Client: A phenylalanine on a target helix sits at the heart of this site, on a DUF2498 family protein from Succinimonas.

The target sequence is: MTDTPDCEQSLHEEDFSENTECTGIFGSARPQKAPVSREEIIRMANEMIKKDWEYMDGMEVNDALQRDEAIVLRGEFFLDAQGLPTPKTNAVFNMFHRVSVELSRKYRIAQAPASPSDK

The starting minibinder, 92 residues long, is: QSEEERKKIELLKLFFRLQLYLANGEIKELIKYLKKHKDRIRELSKSVKIKDKRLREKIEYILDNPDNIKSEEDAYSEFHDIITKLIEEVEQ

In silico complex, binder last:
């Protein structure tokens, strides 16, 4: 049983280093995310993917839904005739990941229909 | 080529399904699907002659630690790497 190296003694720095983290973040408080419609997110996502360095003709975001804190983007993944991924498939995963992260930081979908998120 | 190639394709399809769950942010369903197909994935991984030894080790790690998958951000690069390398193995 070692009580010792914890924060109780004259080590002031241990005291403030342990508890101050919670109190000192008011300036880093998360801005409330702007609520936007599903259709607006789809429009914004499509503008963003067209500027992405992995964009190829035919790529499109065709749906979006709120999943916890993240906006999930859906679209064509360009599988081949056997149902296997192609190089376009990987590019879509990469682009959708980057765009989703960026949109999820700023926005949330307001009252999206629930049915796509269940299945 | 024929039988081994078919098994590589099946393994790729199973991982692609996991990637789709991941891309949809369906982490609980991903873990459930992974656990359901764990034995088949392990069998396929062992029976195909995957040239990349590290790829096989990554697959085994995922099978042994399915609950370590917490979010799309955490698992994205791992599944992307696995799928990319499996595509390369199939194209051989």
């Amino acid at each position: 049983m070692t009580d010792t190296p914890d924060c109780e003694q004259s080590l002031h720095e241990e005291d403030f280093s342990e508890n101050t983290e919670c109190t000192g973040i008011f300036g880093s408080a998360r801005p409330q995310k702007a609520p936007v419609s599903r259709e607006e997110i789809i429009r914004m996502a499509n503008e963003m993917i067209k500027k992405d360095w992995e964009y190829m003709d035919g790529m499109e975001v065709n749906d979006a839904l709120q999943r916890d804190e993240a906006i999930v983007l859906r679209g064509e993944f360009f599988l081949d005739a056997q149902g296997l991924p192609t190089p376009k498939t990987n590019a879509v995963f990469n682009m959708f990941h980057r765009v989703s992260v960026e949109l999820s930081r700023k926005y949330r979908i307001a009252q999206a229909p629930a049915s796509p998120s269940d299945k | 080529q024929s039988e081994e190639e078919r098994k590589k394709i099946e393994l790729l399809k199973l991982f692609f399904r996991l990637q789709l769950y991941l891309a949809n942010g369906e982490i609980k369903e991903l873990i459930k699907y992974l656990k359901k197909h764990k034995d088949r994935i392990r069998e396929l991984s062992k029976s195909v002659k995957i040239k990349d030894k590290r790829l096989r080790e990554k697959i085994e790690y995922i099978l042994d630690n399915p609950d370590n998958i917490k979010s799309e951000e955490d698992a994205y690069s791992e599944f992307h790497d696995i799928i990319t390398k499996l595509i390369e193995e199939v194209e051989q």

How do they meet?

Consultant: All structures and outcomes here are computed predictions, with no measurement behind them. That phenylalanine is target F93, surrounded by F16, Q19, L20 and A23 of binder helix 1. The same helix reaches the target loop at L84 and P85 and ends near the strand residues R67 and R74. Binder helix 4 faces target N90, N94 and H97.

Client: What does N to E at position 24 of the binder do?

Consultant: The mutant is far superior by the score and becomes the current lead. At the end of helix 1, N24 hydrogen-bonds to target R74. E24 lies against that arginine in a salt bridge and adds a backbone hydrogen bond to R67. A negative charge plausibly suits this positive patch.

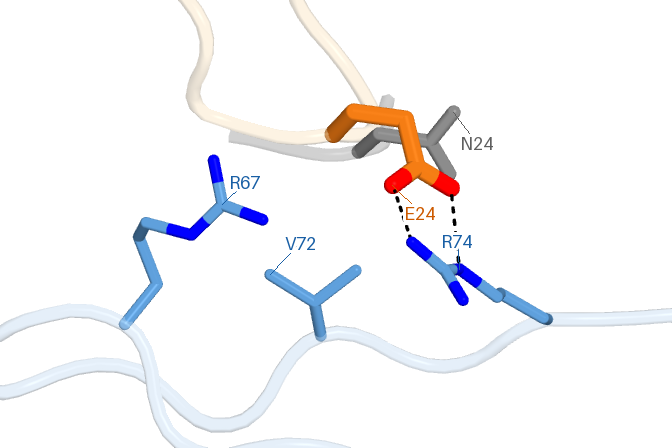
N to E at position 24, with the old side chain gray, the new one orange and target R67, V72 and R74 blue. These views use one predicted model apiece and draw its polar contacts as dashes; only those that persist from model to model count as bonds in the text.

Client: And Q to M at position 19, in helix 1?

Consultant: That swap is predicted to be very harmful. Both side chains rest on target F93, so the local contact doesn't explain it. Elsewhere, binder E24 and T84 lose their hydrogen bonds to target R67 and N90.

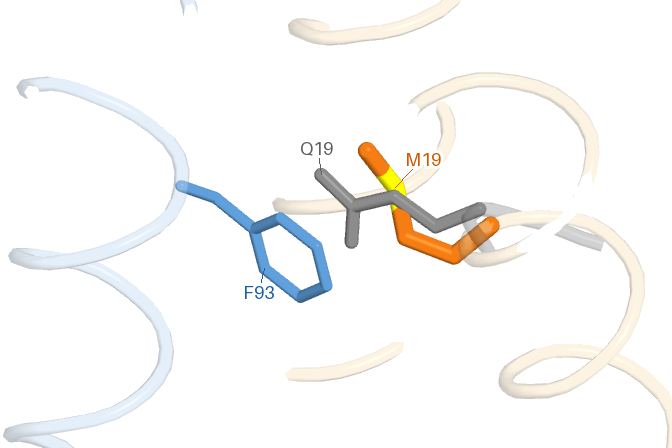
Q to M at position 19, beside target F93.

Client: How about T to N at position 84, in helix 4?

Consultant: By the score, it is far inferior to the current lead. T84 hydrogen-bonds to target N90, whereas N84 only grazes it. The amide may be poorly shaped to replace the hydroxyl, although both are polar.

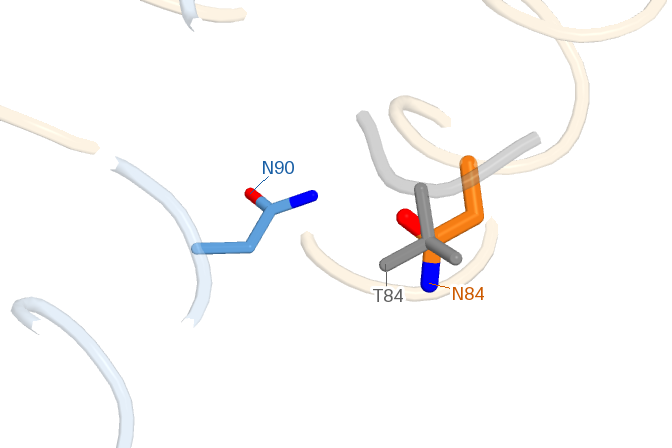
T to N at position 84, beside target N90.

Client: What about E to D at position 26, in the loop after helix 1?

Consultant: It is predicted to be harmless but no advance, so E26 stays. The shorter acid still forms the salt bridge with target R67.

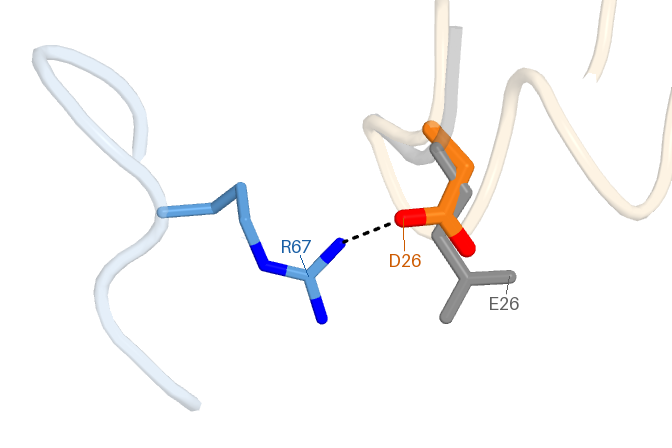
E to D at position 26, with target R67.

Client: What happens with Y to L at position 76, in helix 4?

Consultant: This mutant is far inferior by the score. Y76 leans on target H97, but with leucine the binder cannot be placed reliably, so there are no new contacts to interpret.

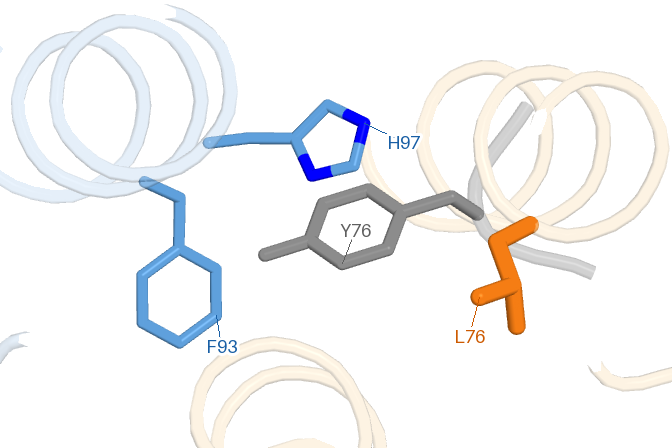
Y to L at position 76, with the mutant laid onto the earlier pose near target F93 and H97.

Client: And T to S at position 84 together with E to L at position 91?

Consultant: The pair is predicted to be very helpful, and both swaps enter the current lead. Where T84 bonds to target N90, S84 makes a backbone hydrogen bond there and also bonds to N94. E91 has no lasting contact, while L91, at the end of helix 4, nestles against target P85, T86 and P87. A small hydroxyl may fit among the asparagines, and leucine may suit the nonpolar proline rings, but neither swap can be credited alone.

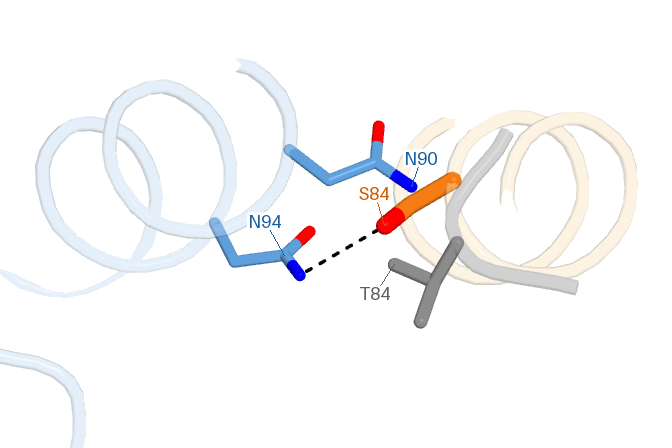
T to S at position 84, with the old binder laid onto the new pose near target N90 and N94.

Client: What does A to N at position 23 do?

Consultant: The score is about level, so A23 stays. Asparagine keeps alanine's contact with target F93 and adds a hydrogen bond to the backbone of L73. That bond may merely repay the cost of taking an amide out of water.

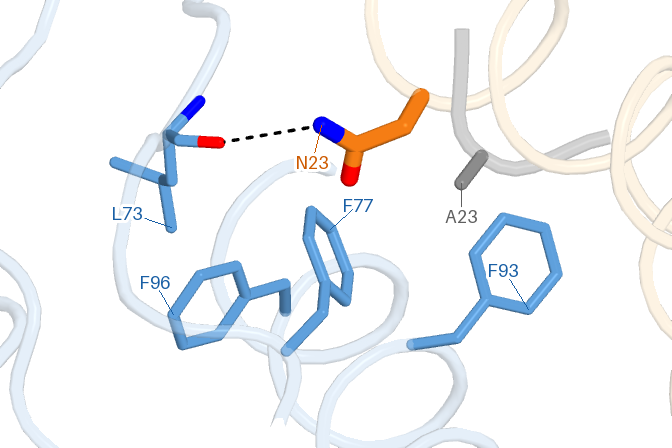
A to N at position 23, among target L73, F77, F93 and F96.

Client: And E to S at position 26?

Consultant: It is predicted to be harmless, and the current lead stands. The salt bridge to target R67 becomes a hydrogen bond, suggesting that this loop position doesn't need a charge.

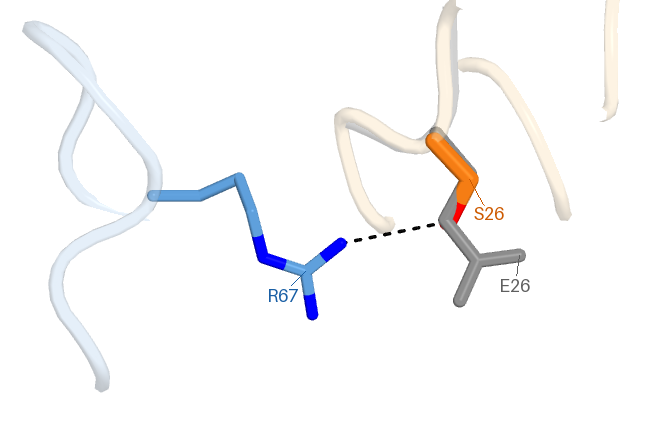
E to S at position 26, with target R67.

Client: How about K to R at position 13 plus F to Y at position 16, both in helix 1?

Consultant: They roughly tie with the current lead by the score, and neither is kept. R13 retains lysine's contact with target L84 and bonds to the backbone of Q82. Y16 still covers target L79, P85 and F93, adding T89 and a hydrogen bond to N90. However, the pose shifts, binder E24 and E26 lose their salt bridges, and Q19 loses a hydrogen bond to target N90. Gains and losses may cancel.

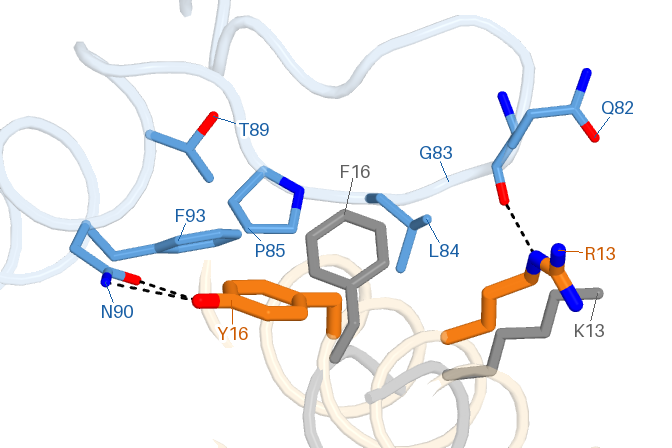
F to Y at position 16 and K to R at position 13, near target Q82, L84, P85, N90 and F93.

Client: What about Y to K at position 76?

Consultant: This mutant is superior by the score and becomes the current lead. Tyrosine's contact with target H97 goes, and lysine finds no steady partner, though binder F16 picks up target T89. The contacts don't explain why lysine fares so differently from leucine.

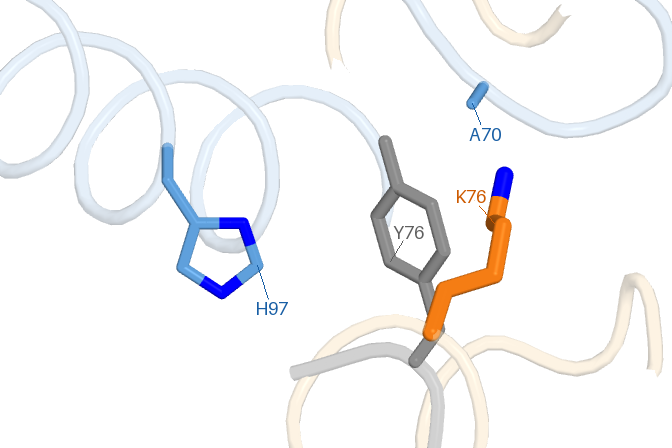
Y to K at position 76, with target A70 and H97.

Client: And F to Y at position 16 with E to G at position 24?

Consultant: Together they are predicted to be very harmful. Y16 keeps target L79, P85 and T89 but leaves F93, and G24 keeps the backbone bond to R67 but has no salt bridge to R74. Tyrosine is tolerated in the earlier pair, which casts suspicion on glycine without isolating it.

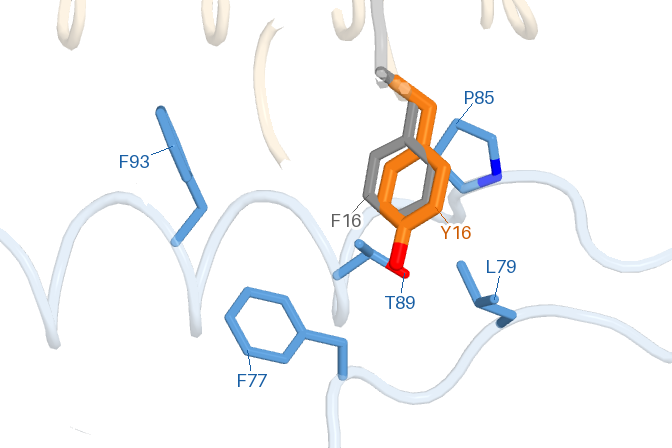
F to Y at position 16, among target F77, L79, P85, T89 and F93.

Client: What does I to A at position 87, in helix 4, do?

Consultant: By the score it is far inferior. I87 presses against target N90, which alanine scarcely reaches. The larger side chain probably fills space between the helices, even though its partner is polar.

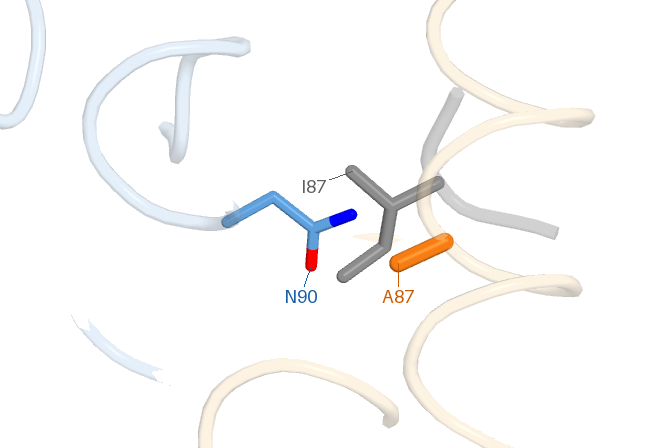
I to A at position 87, beside target N90.

Client: How about A to N at position 23 with G to Y at position 25?

Consultant: The combination is predicted to be harmless, without gain, and isn't carried forward. N23 again bonds to the backbone of target L73. In the binder loop, G25 only brushes target R67 and V72, while Y25 lies across both and A70. Extra contact at this edge seems to add little.

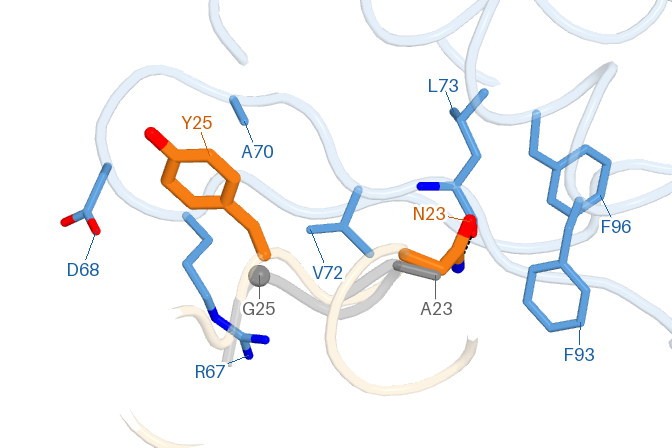
G to Y at position 25 and A to N at position 23, near target R67, A70, V72, L73 and F93.

Client: And Q to E at position 19?

Consultant: That mutant is far inferior by the score. In the current lead, Q19 touches target F93 and hydrogen-bonds to N90, while E19 keeps only the F93 contact. Glutamate cannot donate as an amide does, and its charge may be costly beside the ring. The lost bond can't be the whole story at this position, since methionine fares badly against an earlier lead that lacks it.

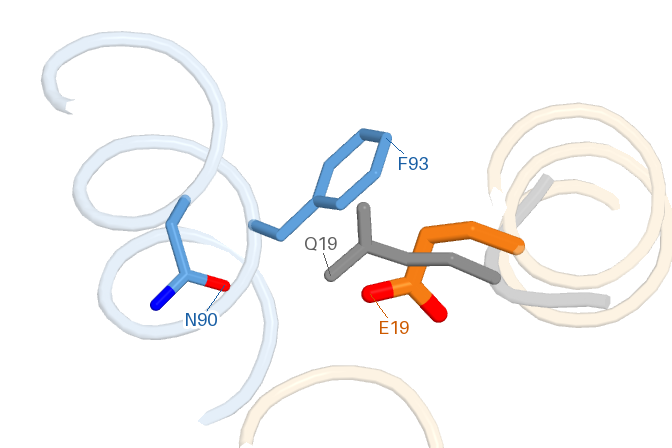
Q to E at position 19, with target N90 and F93.

Client: What happens with E to K at position 24?

Consultant: The swap is predicted to be very harmful. The backbone bond to target R67 survives, but the salt bridge to R74 disappears. Lysine is presumably unwelcome among arginines of like charge.

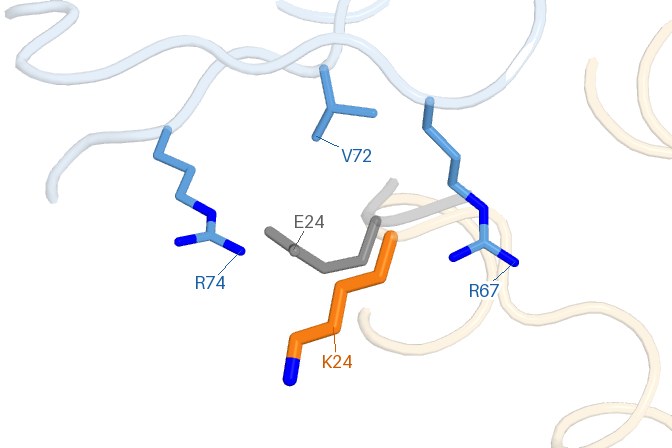
E to K at position 24, near target R67, V72 and R74.

Client: And E to F at position 24?

Consultant: It is inferior by the score. F24 keeps the backbone bond and trades the salt bridge for contact with target R74 and F77. Aromatic rings can stack against arginine, which may partly compensate.

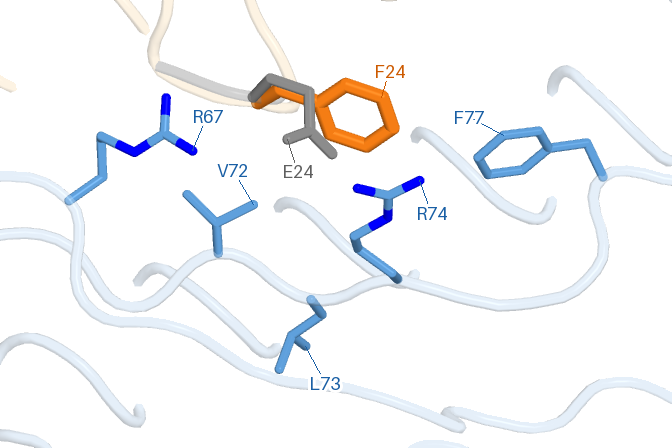
E to F at position 24, near target R67, R74 and F77.

Client: What about L to F at position 20, in helix 1?

Consultant: The score hardly moves, so L20 stays. Leucine spans target F77 and F93, whereas phenylalanine meets only F77. Either hydrophobic side chain appears acceptable on this aromatic surface.

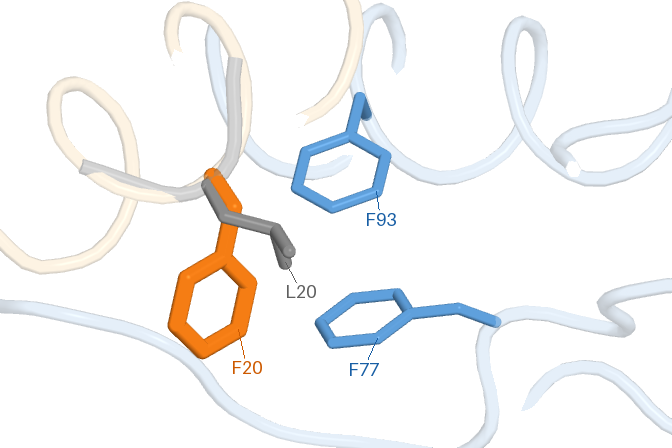
L to F at position 20, with target F77 and F93.

Client: How about E to Y at position 24?

Consultant: It is predicted to be harmful. Like phenylalanine, tyrosine keeps the backbone bond and settles against target R74 and F77. Its hydroxyl apparently cannot stand in for the charge of the lost salt bridge.

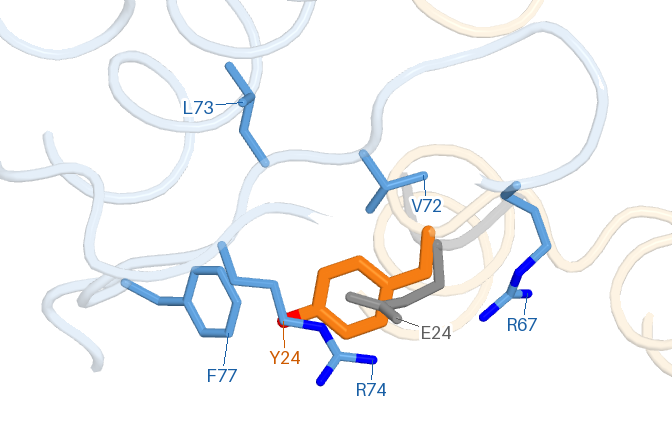
E to Y at position 24, near target R67, R74 and F77.

Client: And E to Q at position 24?

Consultant: This mutant is far inferior to the current lead by the score. Q24 holds the backbone bond to target R67 but loses the salt bridge, and binder L20 comes away from target F77 and F93. Glutamine has nearly glutamate's shape, so charge is the likely difference.

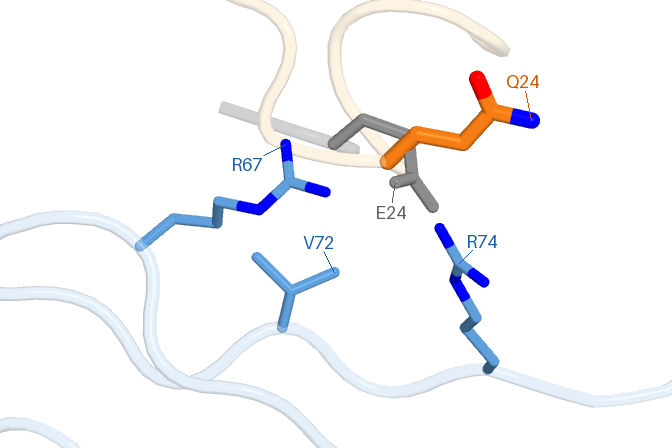
E to Q at position 24, near target R67, V72 and R74.

Client: Which design is best overall?

Consultant: The one carrying N to E at position 24, Y to K at position 76, T to S at position 84 and E to L at position 91. It is far superior to the start by the score, and its interface is predicted with confidence.

Its sequence is: QSEEERKKIELLKLFFRLQLYLAEGEIKELIKYLKKHKDRIRELSKSVKIKDKRLREKIEYILDNPDNIKSEEDAKSEFHDIISKLIEEVLQ

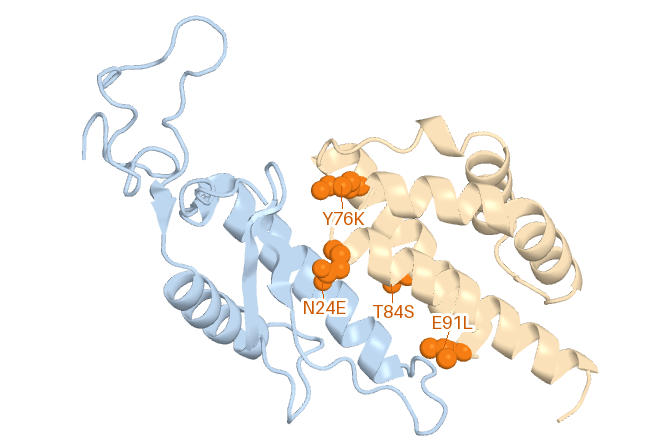
The whole final complex, with the target pale blue, the binder pale orange and side chains that differ from the start as orange spheres.

Client: So what does this target want from a binder?

Consultant: On helix 1, the predictions favor glutamate at 24, facing target R74, and glutamine at 19, beside N90 and F93. Hydrophobic side chains at 16 and 20 cover the surface around target F77, P85 and F93. On helix 4, they favor isoleucine's bulk at 87 and, as a pair, serine at 84 by target N90 and N94 with leucine at 91 by T86 and P87. Lysine is preferred at 76, for unclear reasons.

They disfavor neutral or positive residues at 24, methionine or glutamate at 19, leucine at 76, asparagine at 84 and alanine at 87. Positions 23, 25 and 26 tolerate the swaps tried, but added contacts there bring no predicted benefit.